User: The target is uS9, a protein of the small ribosomal subunit.

Its sequence is: MADSKYVYGLGRRKSATARARLFKGKGEITINDKTASDYLDGNKTLLAEVTDPLALVNKQKDYDITIRVSGGGLSGQVDAIKLAIAKALTTEHSDLRSTLKKAEFLKRDPREKERKKYGLRSARKREQYSKR

The starting design, a 69-residue minibinder, is: SKEAFIRELVREAMARGMTLDELFEFVIESLPELYRKYGGGLSEDEIYDIIQEWITIIQKVWREEEEAQ

Structure prediction before any mutation:
């Protein structure tokens, strides 16, 4: 990491967590030390989904991206990766936030949001809070 | 404020010679447990939403501190 100029993005979907590092580059994407194509077993649909946030803002060839992803299934992992990339793009280019939000790349999991809505009553803290 | 606290965290990390990558790893590995213990019943998804907010602010503040060089 002698030259560590990158932008970090974190995304989570359905138990999958993705950590994306965007480096200035030529459009190479690796996932868990494999090319994105190898990681996704050549699935063209999933590969296209991974690049969708970049394609929307025409930055597919501006970054080399290194991704660490864990948890969930492959579809959930791809969703987490898309969110992680979108977060990183928004951090580097804040003017892209509106575009990425309108295309729903920055949207949290809708089912997760509804579940949280019903679970926000957290006044019961006897077992969850240390007295000190 | 959260941003003011994070700015001090970033400055301390820089003073200790940490890289940004090391600070991210520290936050991602450490904060979820604290929120589980002290967060008043937050779900895992709520906790990780909060961590994402931390990451965004850390990147912004780190960039601002580097530009001051």
């Amino acid at each position: 990491m002698a030259d560590s100029k990158y932008v970090y993005g974190l995304g989570r979907r359905k138990s999958a967590t993705a950590r994306a590092r965007l480096f200035k580059g030529k459009g190479e994407i690796t996932i868990n030390d494999k090319t994105a194509s190898d990681y996704l077993d050549g699935n063209k649909t999933l590969l296209a989904e991974v690049t969708d946030p970049l394609a929307l803002v025409n930055k597919q060839k501006d970054y080399d991206i290194t991704i660490r992803v864990s948890g969930g299934g492959l579809s959930g992992q791809v969703d987490a990766i898309k969110l992680a990339i979108a977060k990183a793009l928004t951090t580097e280019h804040s003017d892209l936030r509106s575009t990425l939000k309108k295309a729903e790349f920055l949207k949290r999991d809708p089912r997760e949001k509804e579940r949280k809505k019903y679970g926000l009553r957290s006044a019961r803290k006897r077992e969850q809070y240390s007295k000190r | 404020s959260k941003e003011a606290f994070i700015r001090e965290l970033v400055r301390e990390a820089m003073a200790r010679g940490m890289t940004l990558d090391e600070l991210f790893e520290f936050v991602i590995e450490s904060l979820p447990e604290l929120y589980r213990k002290y967060g008043g019943g937050l779900s895992e998804d709520e906790i990780y939403d909060i961590i994402q907010e931390w990451i965004t602010i850390i990147q912004k503040v780190w960039r601002e501190e580097e530009e001051a060089q």

Where does it sit on the target?

Model: Its second and third helices lie against a stretch of the target from Tyr6 to Arg12, mostly strand, with the target's Arg19, Arg21 and Arg108 nearby. All structures and effects on binding here are computed predictions, not measurements.

User: The first trial is I28V. The binder's Ile28, in helix 2, rests against target Tyr8 and Arg19. Does the mutation strengthen or weaken the complex?

Model: It is predicted to strengthen it, and this variant becomes the reference, the design that new mutations build on and are compared with. Val28 keeps both contacts and adds target Leu10 as the pose shifts. A smaller branched side chain may let the helix settle more snugly.

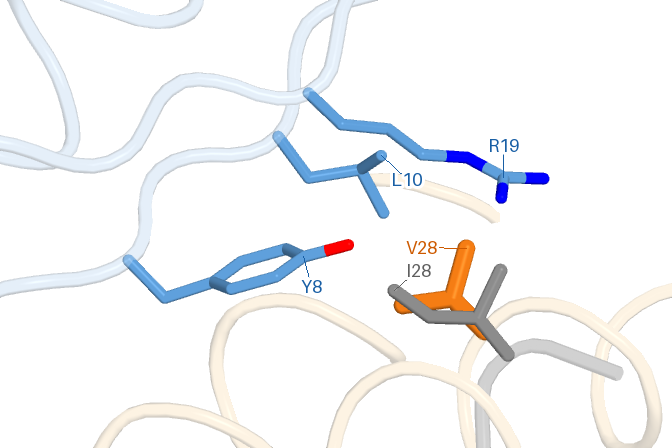
I28V beside target Tyr8, Leu10 and Arg19, with the old side chain gray, the new one orange and target residues blue. Each close-up shows one of several predicted models, with close polar atoms joined by dashes; the description keeps to bonds found in a majority of the models.

User: In helix 3, Gln52 hydrogen-bonds to the backbone of target Leu10 and touches target Lys87, while Ile55 lies on target Tyr8 and Leu10. What consequence does Q52L+I55F have for binding?

Model: Predicted binding becomes much weaker, and the binder cannot be placed reliably. Leucine's side chain cannot hydrogen-bond and phenylalanine may crowd the strand, but either mutation could be responsible.

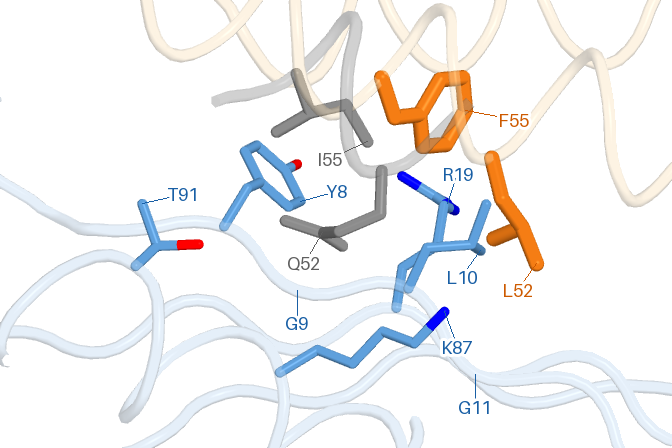
Q52L+I55F with target residues including Tyr8, Leu10 and Lys87.

User: The binder's Gln59 touches target Val7 and hydrogen-bonds to the backbone of target Tyr8. Would Q59S bind more weakly than the reference, or more strongly?

Model: Probably neither; the predictions are roughly equal, so the reference stays. The pose shifts and Ser59 makes no lasting contact, which suggests that glutamine adds little here.

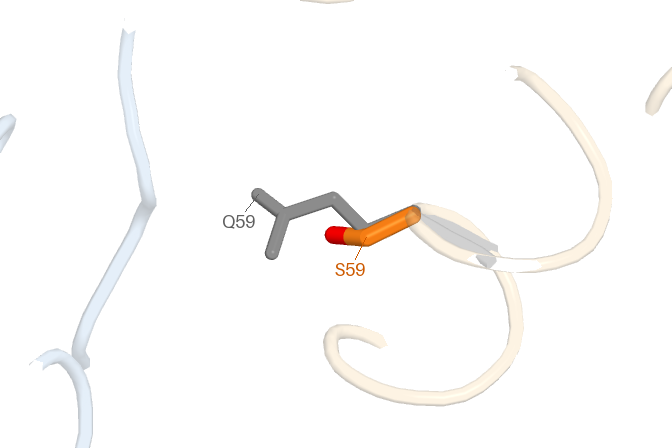
Q59S, with the old binder laid onto the new pose.

User: Phe24, in helix 2, sits against target Tyr6 and Tyr8. Would F24R bind less well than the reference?

Model: Yes, far less well in the prediction, which finds no trustworthy pose. The likely cost is replacing a ring that suits two tyrosines with a positive charge near the target's arginines.

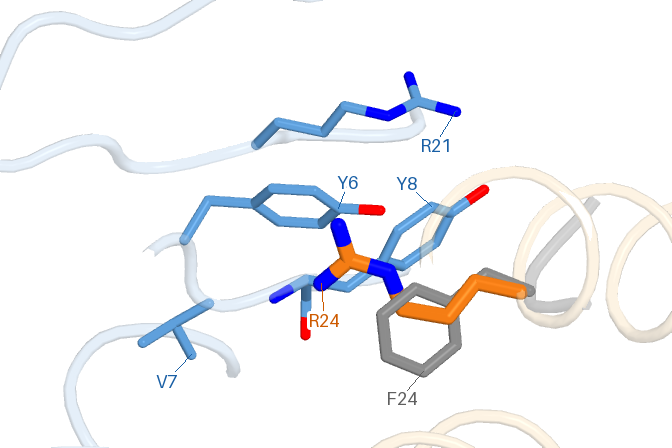
F24R laid onto the earlier pose, with target Tyr6, Val7, Tyr8 and Arg21.

User: The binder's Gln59 contacts target Val7 and the Tyr8 backbone, and its Arg63 only grazes target Glu92. Does binding rise after Q59N+R63Y?

Model: Yes, predicted binding rises sharply, and this becomes the reference, with I28V retained. In a shifted pose, Asn59 hydrogen-bonds to the target backbone at both Tyr6 and Tyr8 and still touches Val7. Tyr63 lies against target Lys5 and also bonds to the Tyr6 backbone. Binder Leu20 now reaches target Tyr6, while binder Glu25 and Glu44 lose contacts with target Arg21 and Arg12, respectively. The added backbone bonds plausibly anchor this end of helix 3, though this trial cannot divide the credit.

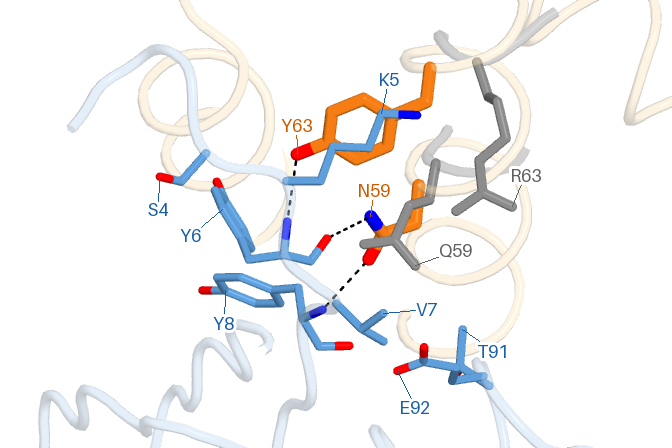
Q59N+R63Y with target residues including Lys5, Tyr6, Val7 and Tyr8.

User: Pro32 and Glu33, in helix 2, have no stable contact with the target. What does P32L+E33V do to affinity?

Model: Nothing meaningful; predicted affinity holds steady and the pair is not kept. Neither new residue engages the target. Salt bridges to target Arg12 and Arg108 appear elsewhere and binder Val28 leaves target Tyr8, with no evident net effect.

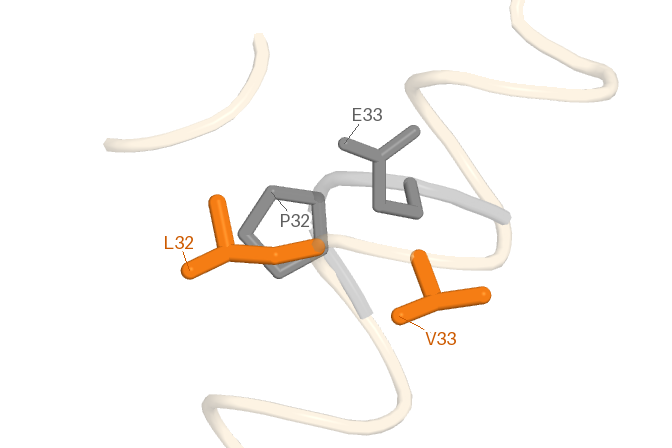
A close-up of P32L+E33V.

User: The binder's Asn59 bonds to the target backbone at Tyr6 and Tyr8. Does N59M strengthen or weaken the complex?

Model: It weakens the modelled complex. Met59 rests on target Val7 and Tyr8 but makes neither hydrogen bond, and nonpolar contact seems a poor substitute beside exposed backbone.

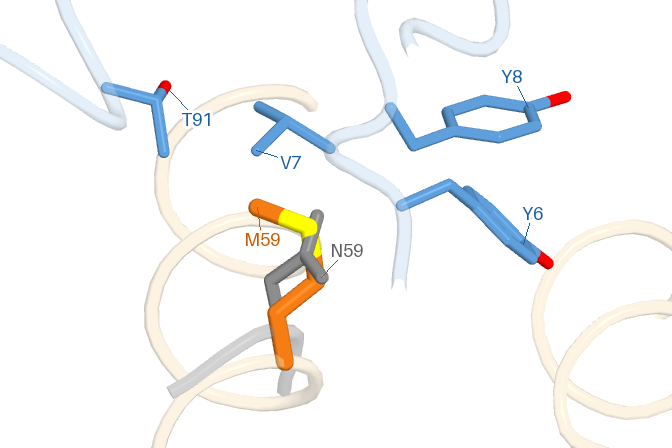
N59M with target Tyr6, Val7, Tyr8 and Thr91.

User: Lys2, in helix 1, makes no regular target contact. What consequence does K2R have?

Model: None to speak of; predicted binding is unchanged and Lys2 stays. Arg2 also finds no partner, although the pose moves and binder Asp49 loses its salt bridge to target Arg108.

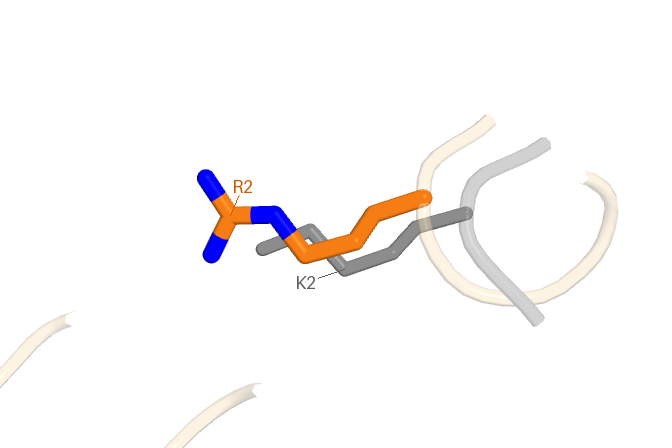
A close-up of K2R.

User: The binder's Asp21 touches and hydrogen-bonds to target Tyr6 and forms a salt bridge with target Arg21. Would D21Y bind more weakly or more strongly?

Model: Probably neither, by the prediction, so it is not adopted. Tyr21 keeps a backbone hydrogen bond to target Tyr6, leans on target Arg21 and bonds to target Arg68. With the pose shifted, binder Glu25 also meets target Tyr8 and Arg19, and these gains may offset what is lost.

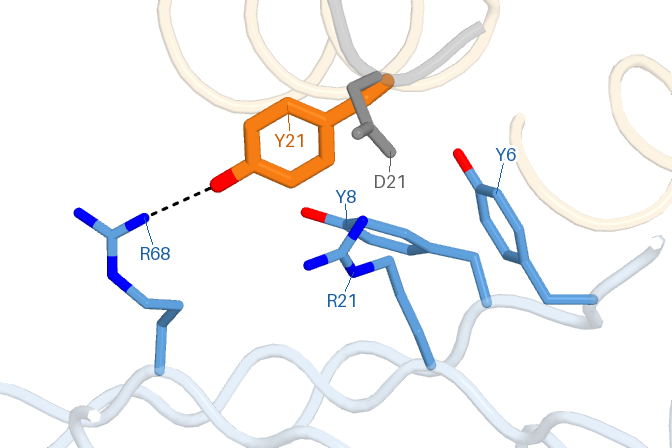
D21Y with target Tyr6, Tyr8, Arg21 and Arg68.

User: The binder's Tyr63 lies against target Lys5 and bonds to the backbone of target Tyr6. Would Y63A bind less well?

Model: Yes, it is expected to bind far less well. Ala63 has no lasting contact, the pose shifts, and binder Gln52 loses its backbone bond to target Leu10. The ring appears to help hold the helix in place.

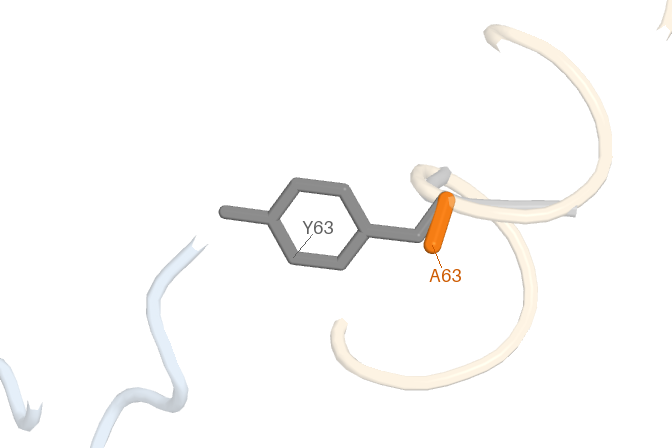
Y63A, with the old binder laid onto the new pose.

User: Y63W replaces that same tyrosine beside target Lys5 and Tyr6. Does binding rise?

Model: No, predicted binding falls, though less than with alanine. Trp63 keeps both interactions, so the contacts do not explain the drop. Its larger ring may simply fit less comfortably.

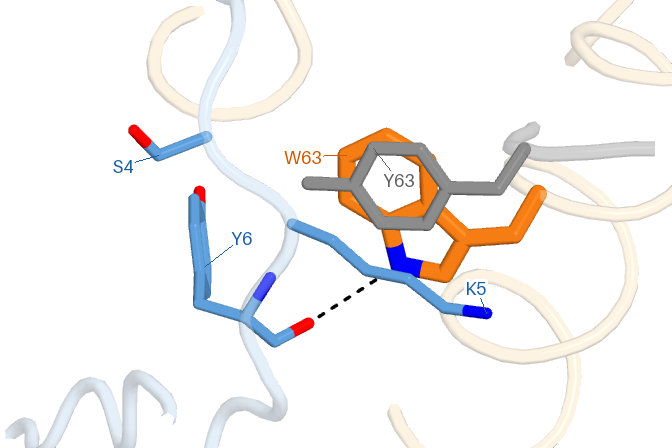
Y63W with target Ser4, Lys5 and Tyr6.

User: Binder Glu29 forms a salt bridge with target Arg19, and binder Gln52 contacts the target's Leu10 backbone and Lys87. What does E29R+Q52M do to affinity?

Model: It lowers the computed affinity. Arg29 puts a positive charge beside target Arg19, while Met52 touches target Leu10 and Lys87 without the hydrogen bond. Binder Thr56 also loses its bond to target Thr91. Repulsion and missing hydrogen bonds could both contribute.

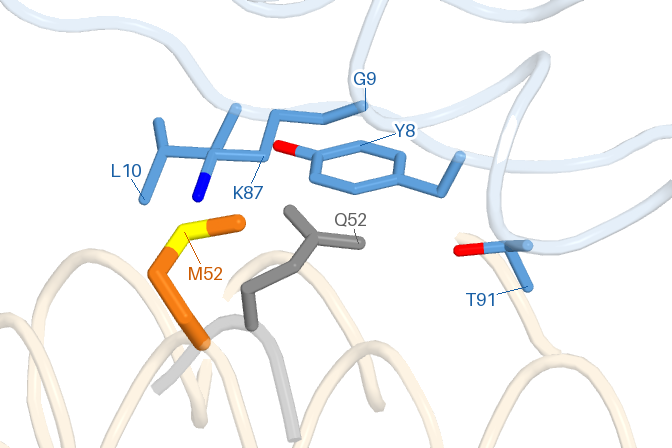
Q52M with target residues including Leu10, Lys87 and Thr91.

User: In helix 3, Glu46 sits near the like-charged target Glu112, and Tyr48 covers target Leu10 and Arg12. Does E46D+Y48E strengthen or weaken the complex?

Model: It does neither in the prediction, and the reference stands. Asp46 stays clear of the target and Glu48 pairs with target Lys87. Better charge matching may balance the loss of the ring and of several polar contacts as the pose shifts.

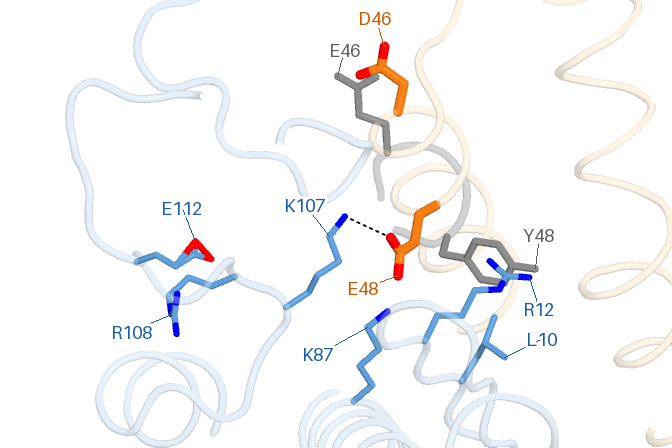
E46D+Y48E with target residues including Leu10, Arg12, Lys87 and Glu112.

User: What consequence does E29L have, given that binder Glu29 pairs with target Arg19?

Model: Predicted binding is essentially unchanged, and Glu29 is retained. Leu29 only brushes target Arg19, so that salt bridge looks dispensable. Binder Gln52 and Asn59 each lose a hydrogen bond to the target backbone too, a reminder that single contacts do not settle an outcome.

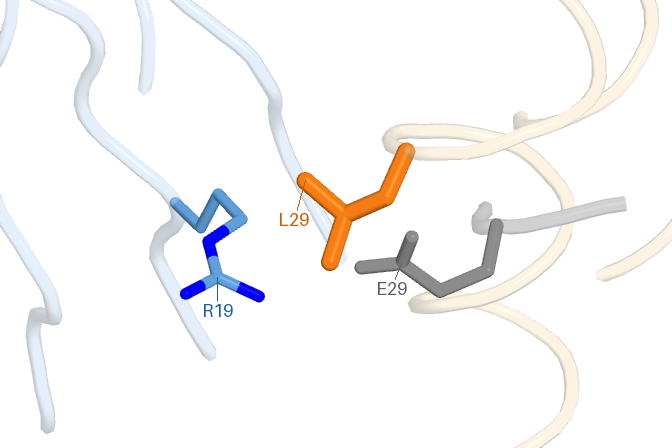
E29L with target Arg19.

User: Would Y63L, replacing the binder tyrosine that contacts target Lys5 and Tyr6, bind more weakly or more strongly?

Model: Much more weakly, according to the prediction. Leu63 hardly reaches target Lys5, and binder Leu20, Asp21 and Asn59 each lose an interaction with target Tyr6. Alongside alanine and tryptophan, this suggests the position needs an aromatic side chain that can also donate a hydrogen bond.

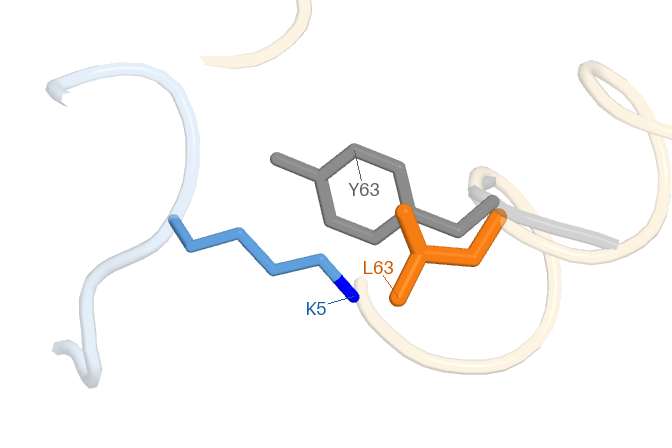
Y63L with target Lys5, the old binder laid onto the new pose.

User: Binder Gln52 bonds to the backbone of target Leu10 and rests on target Lys87. Would Q52G bind less well?

Model: Yes, predicted binding is far weaker. Gly52 makes no steady contact, and binder Asp21 and Thr56 each lose a hydrogen bond. Since other variants lose the bond to target Leu10 harmlessly, lost packing and glycine's tendency to loosen helices probably matter too.

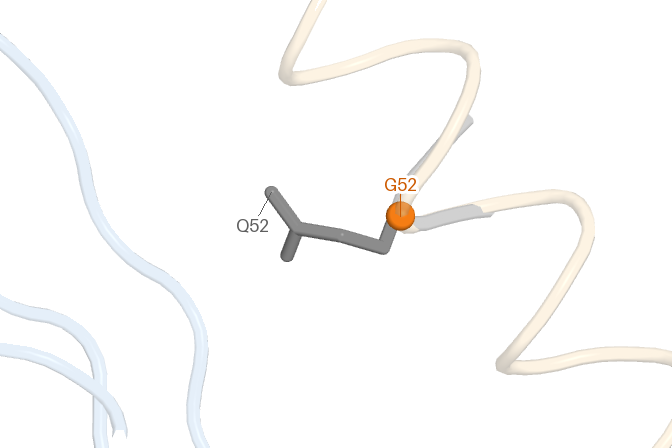
Q52G, with the old binder laid onto the new pose.

User: Binder Val28 touches target Tyr8, Leu10 and Arg19, and binder Asn59 holds the target from Tyr6 to Tyr8. Does binding rise after V28I+N59Q?

Model: No, it falls steeply in the prediction. Ile28 misses target Arg19, and Gln59 keeps only the bond to the target's Tyr8 backbone. Binder Tyr63 is still present, so it apparently needs at least one of the shorter side chains alongside it.

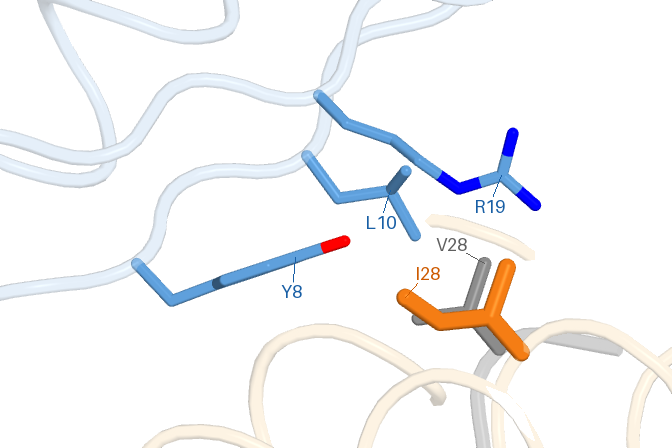
V28I with target Tyr8, Leu10 and Arg19.

User: In helix 2, Leu20 touches target Tyr6, and Val28 sits among target Tyr8, Leu10 and Arg19. What does L20V+V28R do to affinity?

Model: It greatly lowers predicted affinity, leaving no dependable pose. A long, positive arginine in a snug spot beside target Arg19 is a plausible cause, but L20V cannot be ruled out.

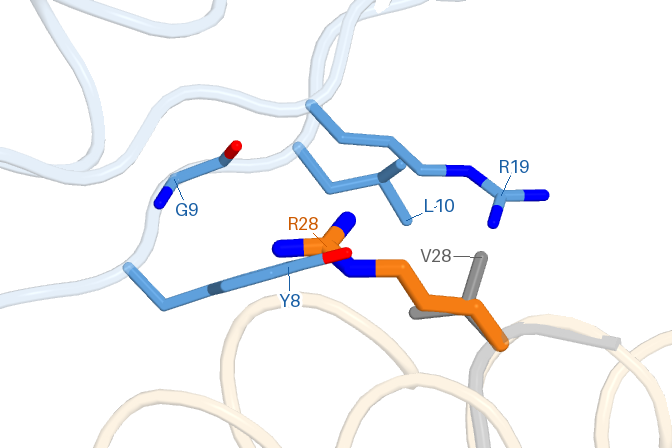
V28R laid onto the earlier pose, with target Tyr8, Gly9, Leu10 and Arg19.

User: In helix 3, Ile55 lies on target Tyr8 and Leu10, and Thr56 both touches and hydrogen-bonds to target Thr91. Does I55V+T56S strengthen or weaken the complex?

Model: It is predicted to weaken it. Val55 no longer reaches target Leu10, and Ser56 keeps only the hydrogen bond. Each mutation removes one carbon, and looser packing at either position could explain the loss.

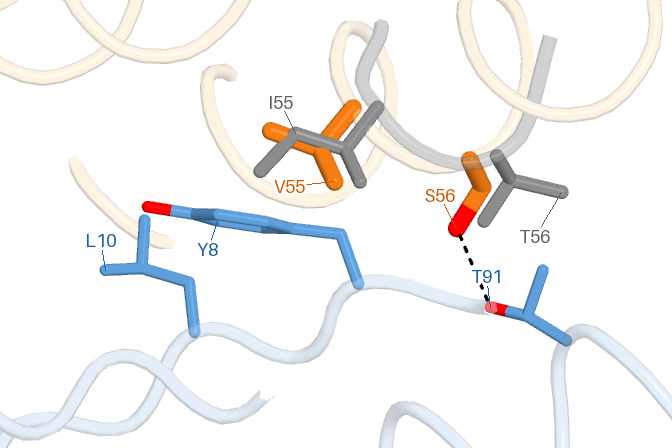
I55V+T56S with target Tyr8, Leu10 and Thr91.

User: Which design comes out best overall?

Model: The one carrying I28V+Q59N+R63Y, which has a confidently modelled interface and is predicted to bind far better than the start.

Its sequence is: SKEAFIRELVREAMARGMTLDELFEFVVESLPELYRKYGGGLSEDEIYDIIQEWITIINKVWYEEEEAQ

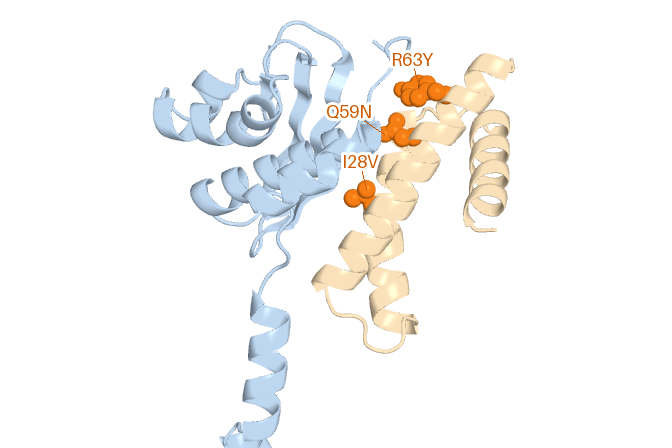
The final complex, with the target pale blue, the binder pale orange and side chains that differ from the start as orange spheres.

User: What does this target want from a binder?

Model: The predictions favor nonpolar cover for target Tyr6, Tyr8 and Leu10. The binder supplies it with an aromatic Phe24, a compact Val28 and an Ile55 long enough to reach both of the latter two target residues. They also favor helix 3 side chains that pack against the target while hydrogen-bonding to its backbone: glutamine at 52, asparagine at 59 and tyrosine at 63, where even tryptophan falls short.

Binder positions 2, 21, 32, 33, 46 and 48 tolerate the mutations tried, as does 29 with leucine, and extra salt bridges bring no clear predicted gain. The predictions argue against arginine at 24, glycine at 52, methionine at 59 and small or aliphatic residues at 63. Less certainly, because the mutations come in pairs, they also discourage positive charge at 28 or 29, nonpolar replacements at 52, and resizing the side chains at 55 and 56.